The target is the RNA chaperone Hfq from a Deltaproteobacteria bacterium.

Target sequence: MERAKINVQDQVLNVSRKERVLVEIQLMGGEKIRGHIQSFDEYCIWLKQEDGKETMVYKHALISLTPQTPILLSKKELSKEGQ

Starting minibinder sequence: GEIFKTTIDVKGYRADIYEDDREGNPPYVAYVSKPGEPNALVILIFDPRISTTEKAIALVEEILRNR

This is the structural model for those sequences.
């Protein structure tokens, strides 16, 4: 029934998209972009910036992604496996 | 899966840093909280050049100090 532990990247991206949380990304060149996640897949994230510009960002071009407000993850600090 | 590496304190934030050794996942994730706040920021670190806990610490500190 239940499978292995959910990927935290997918959880963060999905919650941020559903709750329309502003995220900040930092690109490999150091540039920072803020926007709302419109969609994502294994390789890419589509952001809509506040000025309406839509930008597709490849995950391997990112340094980091940080939701700008706290989000609720359904994840315990205590591991249920192998810890 | 996620492997706990360390806890740091920066500018009143507590950050718990985990390494993820599974392919296709961000190499590091930080769960960042402040005393008295039940929810926290989550920092996903995608950069493969952040390949050690020391480098992950430095990036998390930079992000938090700029808040």
């Amino acid at each position: 029934m239940e499978r292995a532990k959910i990927n935290v990247q997918d959880q963060v991206l999905n919650v941020s998209r559903k709750e329309r949380v502003l995220v900040e990304i930092q690109l490999m060149g150091g540039e920072k972009i803020r926007g709302h996640i419109q969609s994502f897949d294994e390789y890419c994230i589509w952001l809509k910036q506040e000025d309406g510009k839509e930008t597709m960002v490849y995950k391997h071009a990112l340094i980091s992604l940080t939701p700008q407000t706290p989000i609720l993850l359904s994840k315990k600090e205590l591991s249920k496996e192998g810890q | 899966g996620e492997i706990f590496k360390t806890t740091i304190d920066v500018k009143g934030y507590r950050a718990d840093i985990y390494e993820d050794d599974r392919e296709g996942n961000p190499p590091y994730v930080a769960y960042v909280s402040k005393p008295g706040e039940p929810n926290a920021l989550v920092i996903l670190i995608f950069d493969p050049r952040i390949s050690t806990t020391e480098k992950a610490i430095a990036l998390v500190e930079e992000i938090l100090r700029n808040r």

All structures and binding effects here are computed predictions, not laboratory measurements.

What do V42P and F46R do together? Binder Val42 rests against target Val12, Ile71 and Leu73, while binder Phe46 contacts target Gln9, Lys59, Leu62, Ser64 and Leu65 and shares a backbone hydrogen bond with target Ile63.

Prediction: The pair is predicted to be strongly deleterious, so the starting design remains the baseline, which changes only when a mutant improves on it. The mutant cannot be placed reliably on the target, and neither mutation can be singled out.

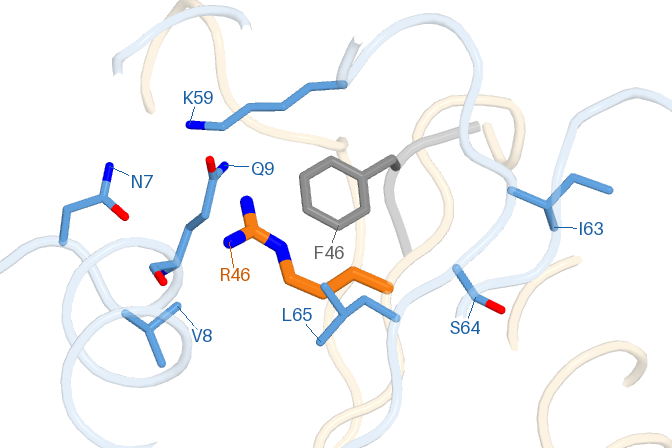
F46R is overlaid on the baseline pose, with the old side chain gray, the new one orange and target residues, including Gln9, Lys59 and Leu65, blue. These views use one predicted model apiece and draw its polar contacts as dashes; a bond that most other predictions lack is treated as absent in the text.

How does the design respond to N25Q and A40L? Binder Asn25 hydrogen-bonds to target Asn7, and binder Ala40 pairs its backbone with that of target Ile71.

Prediction: The predicted effect is positive, and both mutations enter the baseline. Binder Gln25 only grazes target Asn7 and Gln9, while Leu40 keeps the backbone bond. These contacts do not explain the gain.

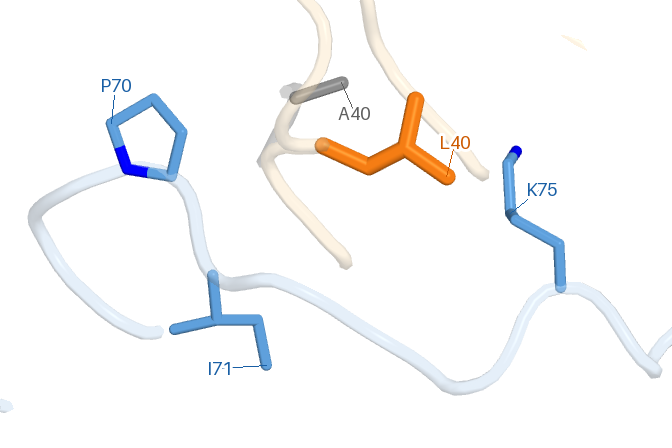
A40L is shown beside target Pro70, Ile71 and Lys75.

What follows from L44I? Leu44, on the binder's fourth strand, sits against target Gln9, Val12 and Leu65 and makes a backbone hydrogen bond with the last.

Prediction: This mutation is predicted to be deleterious. Ile44 keeps the backbone bond but packs against target Val12 alone, although binder Ile43 gains contact with target Thr66. Branching closer to the backbone probably fits this site less well.

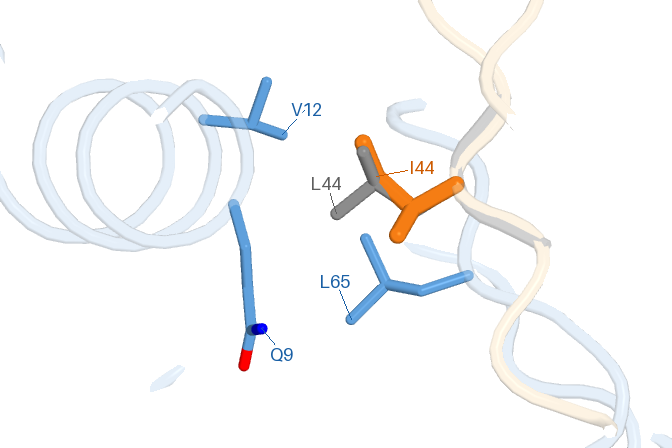
L44I is shown with target Gln9, Val12 and Leu65.

What about Q25H, L40R and D47L, all in binder loops? Gln25 grazes target Asn7 and Gln9, Leu40 bonds to the backbone of target Ile71, and Asp47 touches target Met28 and Ile63, pairing backbones with the latter.

Prediction: Their predicted effect is negative. The binder shifts, and its His25 hydrogen-bonds to target Gln9, but its Arg40 loses the backbone bond and its Leu47 finds no lasting partner. The lost backbone pairing may outweigh the new bond.

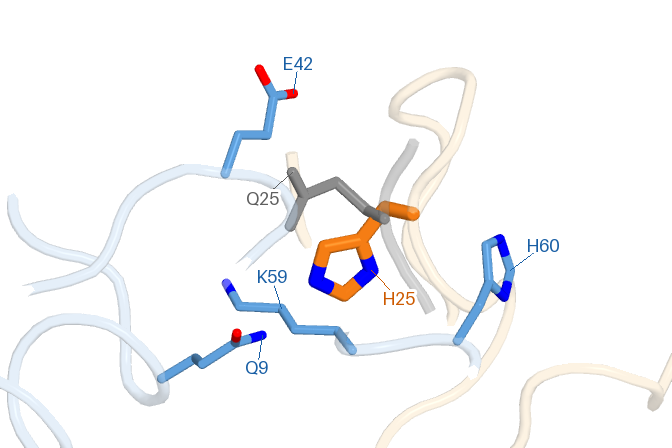
Q25H appears near target Gln9, Lys59 and His60, with the old binder overlaid on the new pose.

What does D47P do? Binder Asp47 lies against target Met28 and Ile63 and hydrogen-bonds to the latter's backbone.

Prediction: Proline here is predicted to be strongly deleterious. Pro47 loses those interactions and merely brushes target Lys59, His60 and Leu62. Proline lacks an amide hydrogen and restricts backbone shape, either of which could disrupt the pairing.

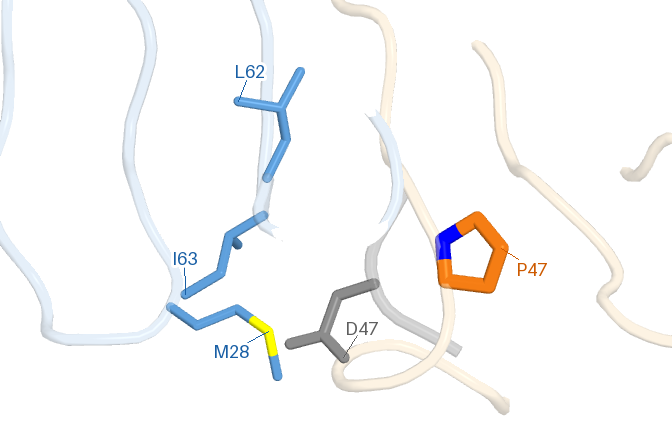
D47P is shown with target Met28, Leu62 and Ile63.

How does L44Y fare? Binder Leu44 touches target Gln9, Val12 and Leu65, with a backbone bond to that leucine.

Prediction: The predicted effect is strongly negative. Tyr44 hydrogen-bonds to target Gln9 and contacts target Leu62, but the binder moves and the backbone bond switches to target Ile63. The ring may be too bulky to preserve the original strand alignment.

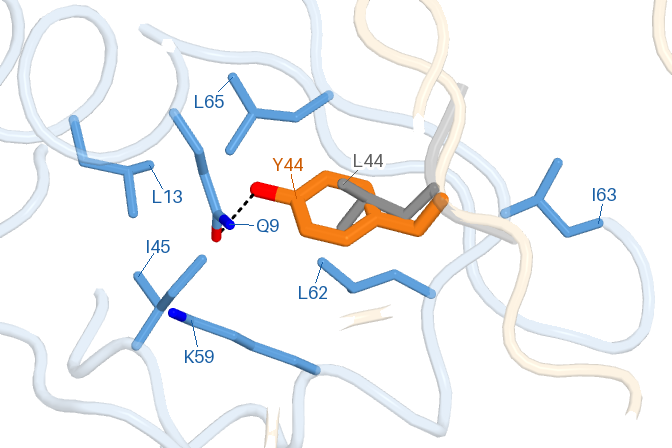
L44Y appears among target Gln9, Leu62, Ile63 and Leu65, with the old binder overlaid on the new pose.

What happens with L41H? Leu41, in a binder loop, leans on target Thr66.

Prediction: The mutant is predicted to be deleterious. His41 contacts target Thr69 and Pro70 instead, and binder Arg67 loses its hydrogen bond to the backbone of target Gln68. A more polar ring may settle less well along this target loop.

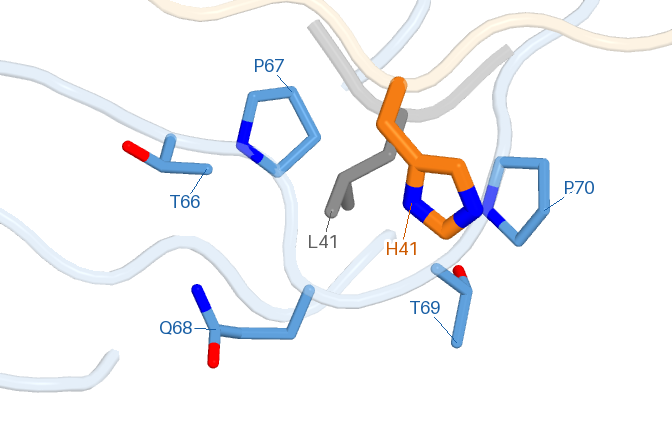
L41H is shown along target Thr66 through Pro70.

What is the effect of F46Y? In the baseline, binder Phe46 meets target Gln9, Lys59, Leu62 and Ser64 and pairs its backbone with target Ile63.

Prediction: F46Y is predicted to be beneficial and joins the baseline. Tyr46 retains the backbone bond and the packing with target Gln9, Lys59 and Leu62, and adds a hydrogen bond to that glutamine. The likely advantage is gaining a polar partner while keeping the aromatic ring.

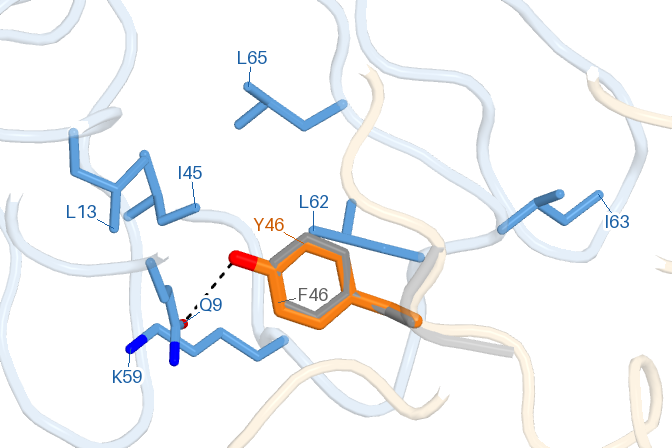
F46Y is shown among target Gln9, Lys59, Leu62 and Ile63.

What comes of combining S33R, V42P and Y46S? Binder Ser33 has no stable target contact, binder Val42 touches target Val12, Ile71 and Leu73, and binder Tyr46 engages target Gln9, Lys59, Leu62 and Ile63.

Prediction: Together they are predicted to be strongly deleterious. In a shifted pose, Arg33 skims target Leu73, Pro42 touches only target Val12, and Ser46 keeps just the backbone bond to target Ile63. Losing the ring is a plausible cause, though it is not isolated here.

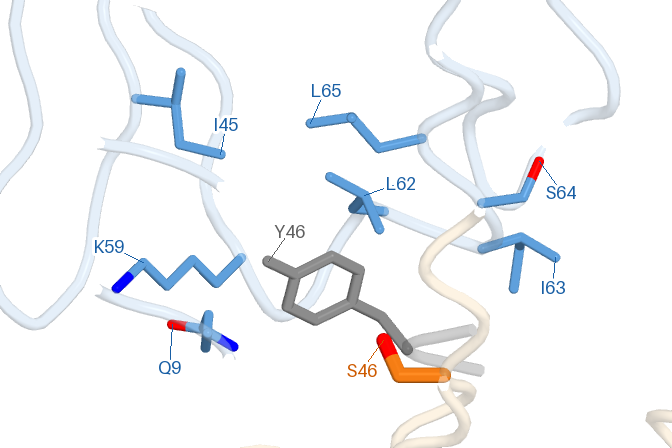
Y46S is shown with target Gln9, Lys59, Leu62 and Ile63.

How do P26Y, N39I and L59Q affect the design? In the binder's loops, Pro26 touches target Gln9 and Asn39 touches target Pro70, Ile71 and Leu72; on its helix, Leu59 meets target Ile63.

Prediction: Their predicted effect is strongly negative. Tyr26 and Gln59 keep the old contacts, and Gln59 adds a hydrogen bond to target Gln26. However, Ile39 disengages, and binder Leu40 loses its backbone bond to target Ile71, suggesting that a loosened loop contributes.

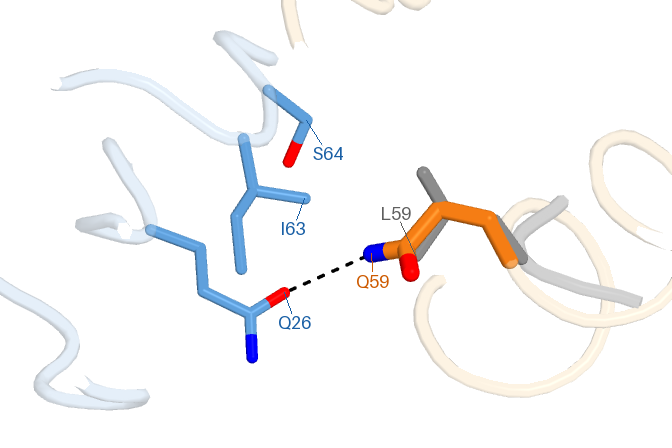
L59Q is shown beside target Gln26, Ile63 and Ser64.

What if leucines and isoleucines are exchanged through L40I, I43L and I63L? Binder Leu40 pairs backbones with target Ile71, binder Ile43 grazes target Leu65 and Thr66, and the binder's own Ile63 grazes target Ser64 and Thr66.

Prediction: This set is predicted to be strongly deleterious. Binder Ile40 keeps the bond, binder Leu43 rests on target Thr66, and binder Leu63 lightly meets target Gln26 and Ser64. Such modest contact changes leave the large penalty unexplained.

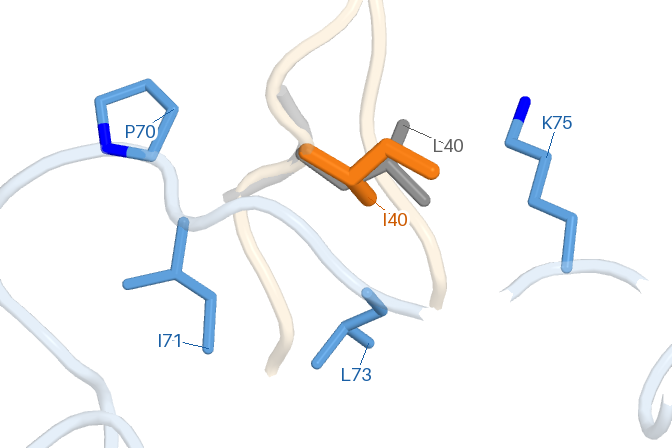
L40I is shown near target Pro70, Ile71 and Leu73.

What does S33R do alone? Ser33, on the binder's third strand, has no lasting target partner.

Prediction: It is predicted to be neutral and is not kept. Arg33 also makes no stable contact, which probably explains the indifference. The earlier penalty with V42P and Y46S is therefore unlikely to stem from S33R alone.

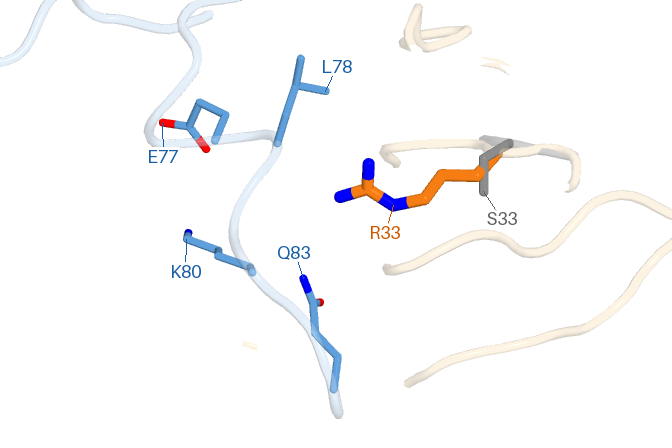
S33R is shown with target Glu77, Leu78, Lys80 and Gln83.

What results from E2F, Y31M and L44A? Binder Glu2 brushes target Val8 and Glu81, binder Tyr31 contacts target Val8, Leu73 and Leu78, and binder Leu44 contacts target Gln9, Val12 and Leu65.

Prediction: The predicted effect is large and negative. The binder repositions, with Phe2 against target Val8 and Leu78, Met31 against only target Leu73, and Ala44 reduced to its backbone bond with target Leu65. Thinner packing from the strands may cost more than Phe2 supplies.

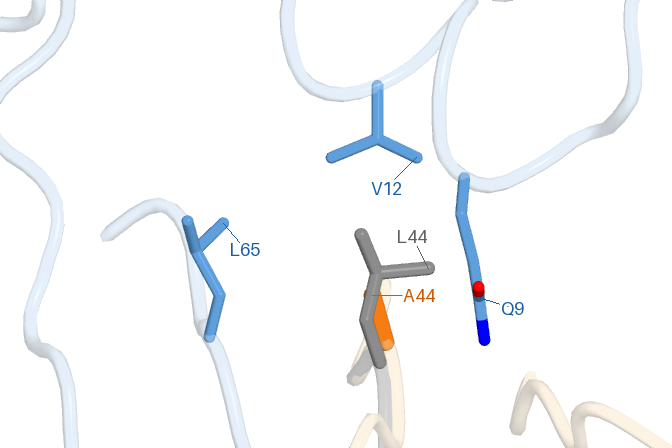
L44A is shown with target Gln9, Val12 and Leu65.

How do L44I and Y46S behave together? Binder Leu44 covers target Gln9, Val12 and Leu65, while binder Tyr46 hydrogen-bonds to target Gln9 and also touches target Lys59 and Leu62.

Prediction: The double mutant is predicted to be strongly deleterious. Ile44 contacts target Val8, Gln9 and Val12, while Ser46 bonds to the backbone of target Leu62 and Ile63 without replacing the ring's packing. L44I alone costs less on an earlier baseline, suggesting that Y46S adds to the damage.

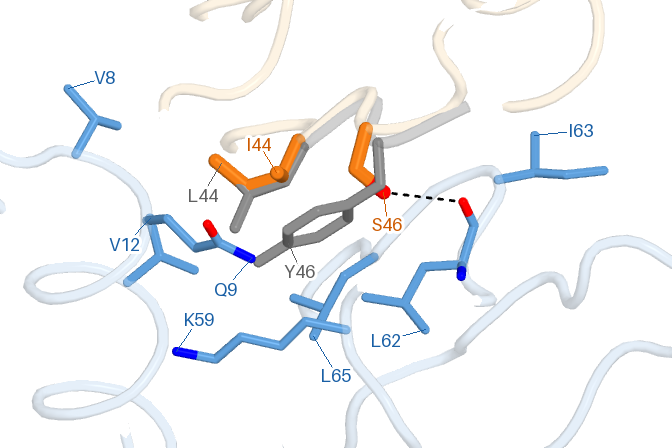
Y46S and L44I are shown among target Gln9, Val12, Leu62 and Leu65.

What about E2K with Y46S? Binder Glu2 lightly touches target Val8 and Glu81, and the ring of binder Tyr46 lies against target Gln9, Lys59 and Leu62.

Prediction: For this pair, the predicted effect is strongly negative. Lys2 hydrogen-bonds to the backbone of target Glu77, but Ser46 retains only its backbone bond to target Ile63. Every mutant carrying Y46S fares badly, which points to the missing ring without proving it responsible.

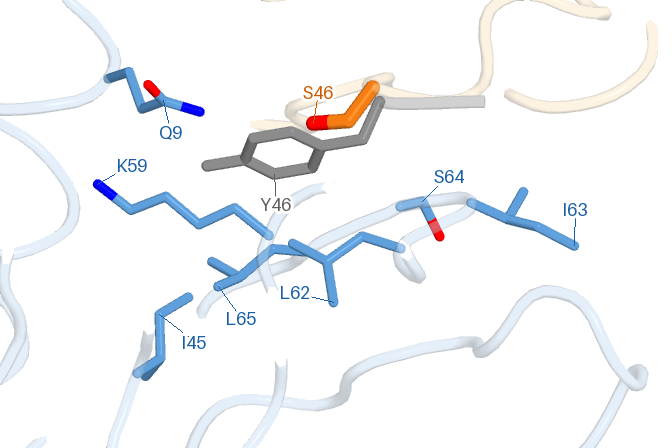
Y46S is shown beside target Gln9, Lys59, Leu62 and Ile63.

What happens with D9E, V42P and E61R? Asp9, on the binder's first strand, and Glu61, on its helix, lack stable target contacts, while its Val42 touches target Val12, Ile71 and Leu73.

Prediction: The combination is predicted to be beneficial, and all three mutations enter the baseline. Glu9 and Arg61 remain unengaged and Pro42 touches only target Val12, so their contacts do not explain the gain. Proline might favor a useful loop shape, but no mutation can take sole credit. V42P's earlier appearances both coincide with loss of the ring at binder position 46.

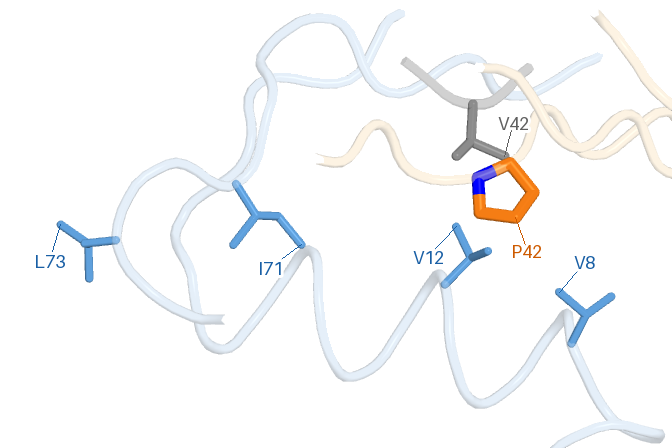
V42P is shown with target Val8, Val12, Ile71 and Leu73.

How does D47A compare with the baseline? Binder Asp47 contacts target Met28 and Ile63 and pairs backbones with the latter.

Prediction: Its predicted effect is negative. Ala47 makes backbone bonds with target Leu62 and Ile63 and still touches that isoleucine, but no longer reaches target Met28. Aspartate's side chain thus seems to contribute something beyond backbone pairing.

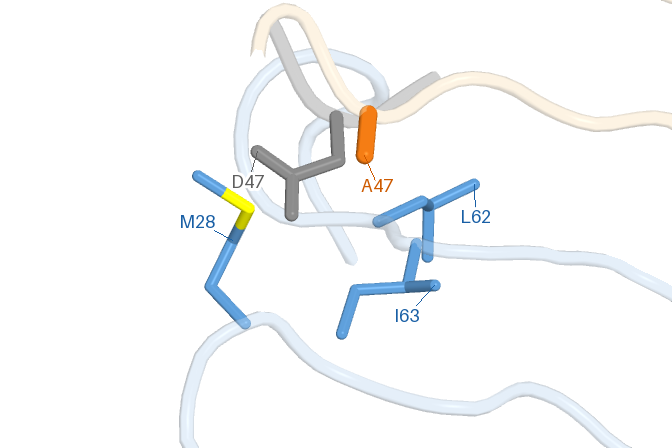
D47A is shown beside target Met28, Leu62 and Ile63.

What do R22Y and L41V bring? Binder Arg22 hydrogen-bonds to the backbone of target Ile6, and binder Leu41 now nestles among target Val15, Ser16, Pro67 and Ile71.

Prediction: They are predicted to be strongly deleterious. The pose changes, and neither new residue holds a target contact. Valine may be too short for this largely hydrophobic patch, and tyrosine may not reproduce arginine's bond, but the two effects cannot be separated.

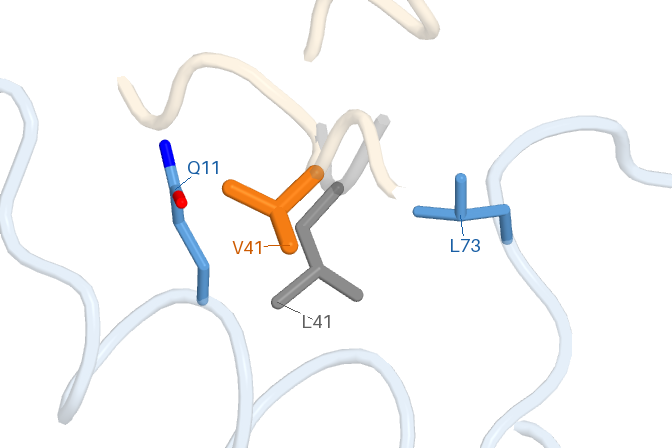
L41V appears with target Gln11 and Leu73, with the old binder overlaid on the new pose.

What is the effect of Y46A with R67Q? Binder Tyr46 engages target Gln9, Lys59, Leu62 and Ile63, and binder Arg67 hydrogen-bonds to the backbone of target Gln68.

Prediction: The predicted effect is strongly negative. No dependable bound arrangement emerges, so the new contacts are unknown. The result fits a need for the ring at binder position 46, although R67Q may contribute.

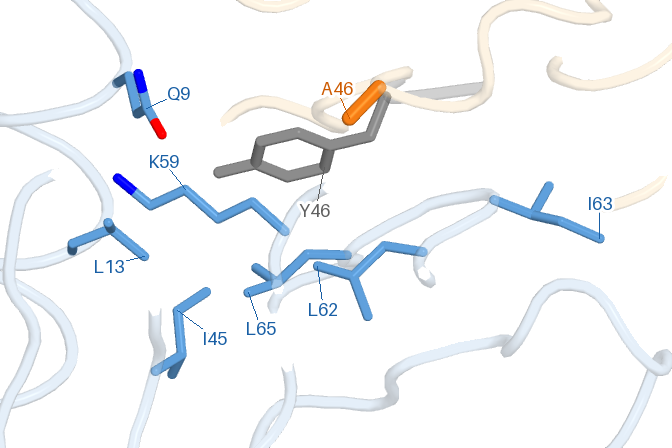
Y46A is overlaid on the baseline pose among target Gln9, Lys59, Leu62 and Ile63.

The best design carries D9E, N25Q, A40L, V42P, F46Y and E61R. Their combined predicted effect relative to the start is strongly positive, and the interface is modelled with confidence.

Final sequence: GEIFKTTIEVKGYRADIYEDDREGQPPYVAYVSKPGEPNLLPILIYDPRISTTEKAIALVREILRNR

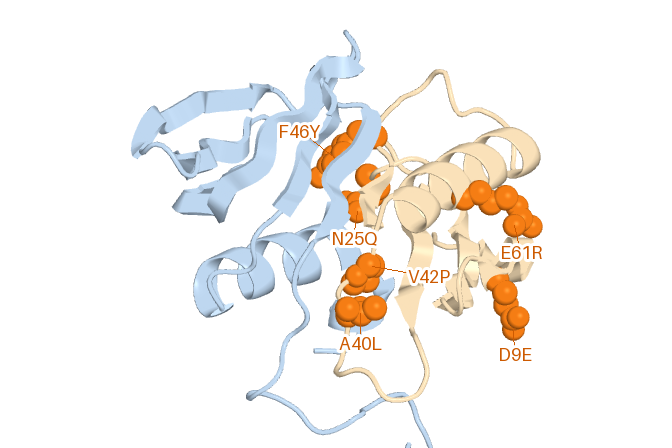
The final complex has the target in pale blue and the binder in pale orange, with side chains that differ from the start as orange spheres.

The predictions favor a binder that pairs its backbone with target Ile63 and Leu65 through its positions 44, 46 and 47. At 44, leucine against target Gln9 and Val12 is preferred over isoleucine or tyrosine. At 46, they favor an aromatic ring, especially tyrosine, which packs against target Lys59 and Leu62 and hydrogen-bonds to target Gln9. At 47, aspartate reaches target Met28 and outperforms alanine and proline.

Beside this core, the favored binder loop pairs Asn39 with the backbone of target Ile71, sets Leu41 against target Val15, Pro67 and Ile71, and rests Pro42 on target Val12. Further nonpolar contact comes from binder Tyr31 on target Val8 and binder Leu59 on target Ile63, while binder Arg22 and Arg67 bond to the target backbone at Ile6 and Gln68, though none of these four is tested alone.

The predictions argue against small or charged replacements for the binder's ring at 46, proline at 47, histidine at 41, and changes that gain a side-chain hydrogen bond at the expense of the established backbone pairing.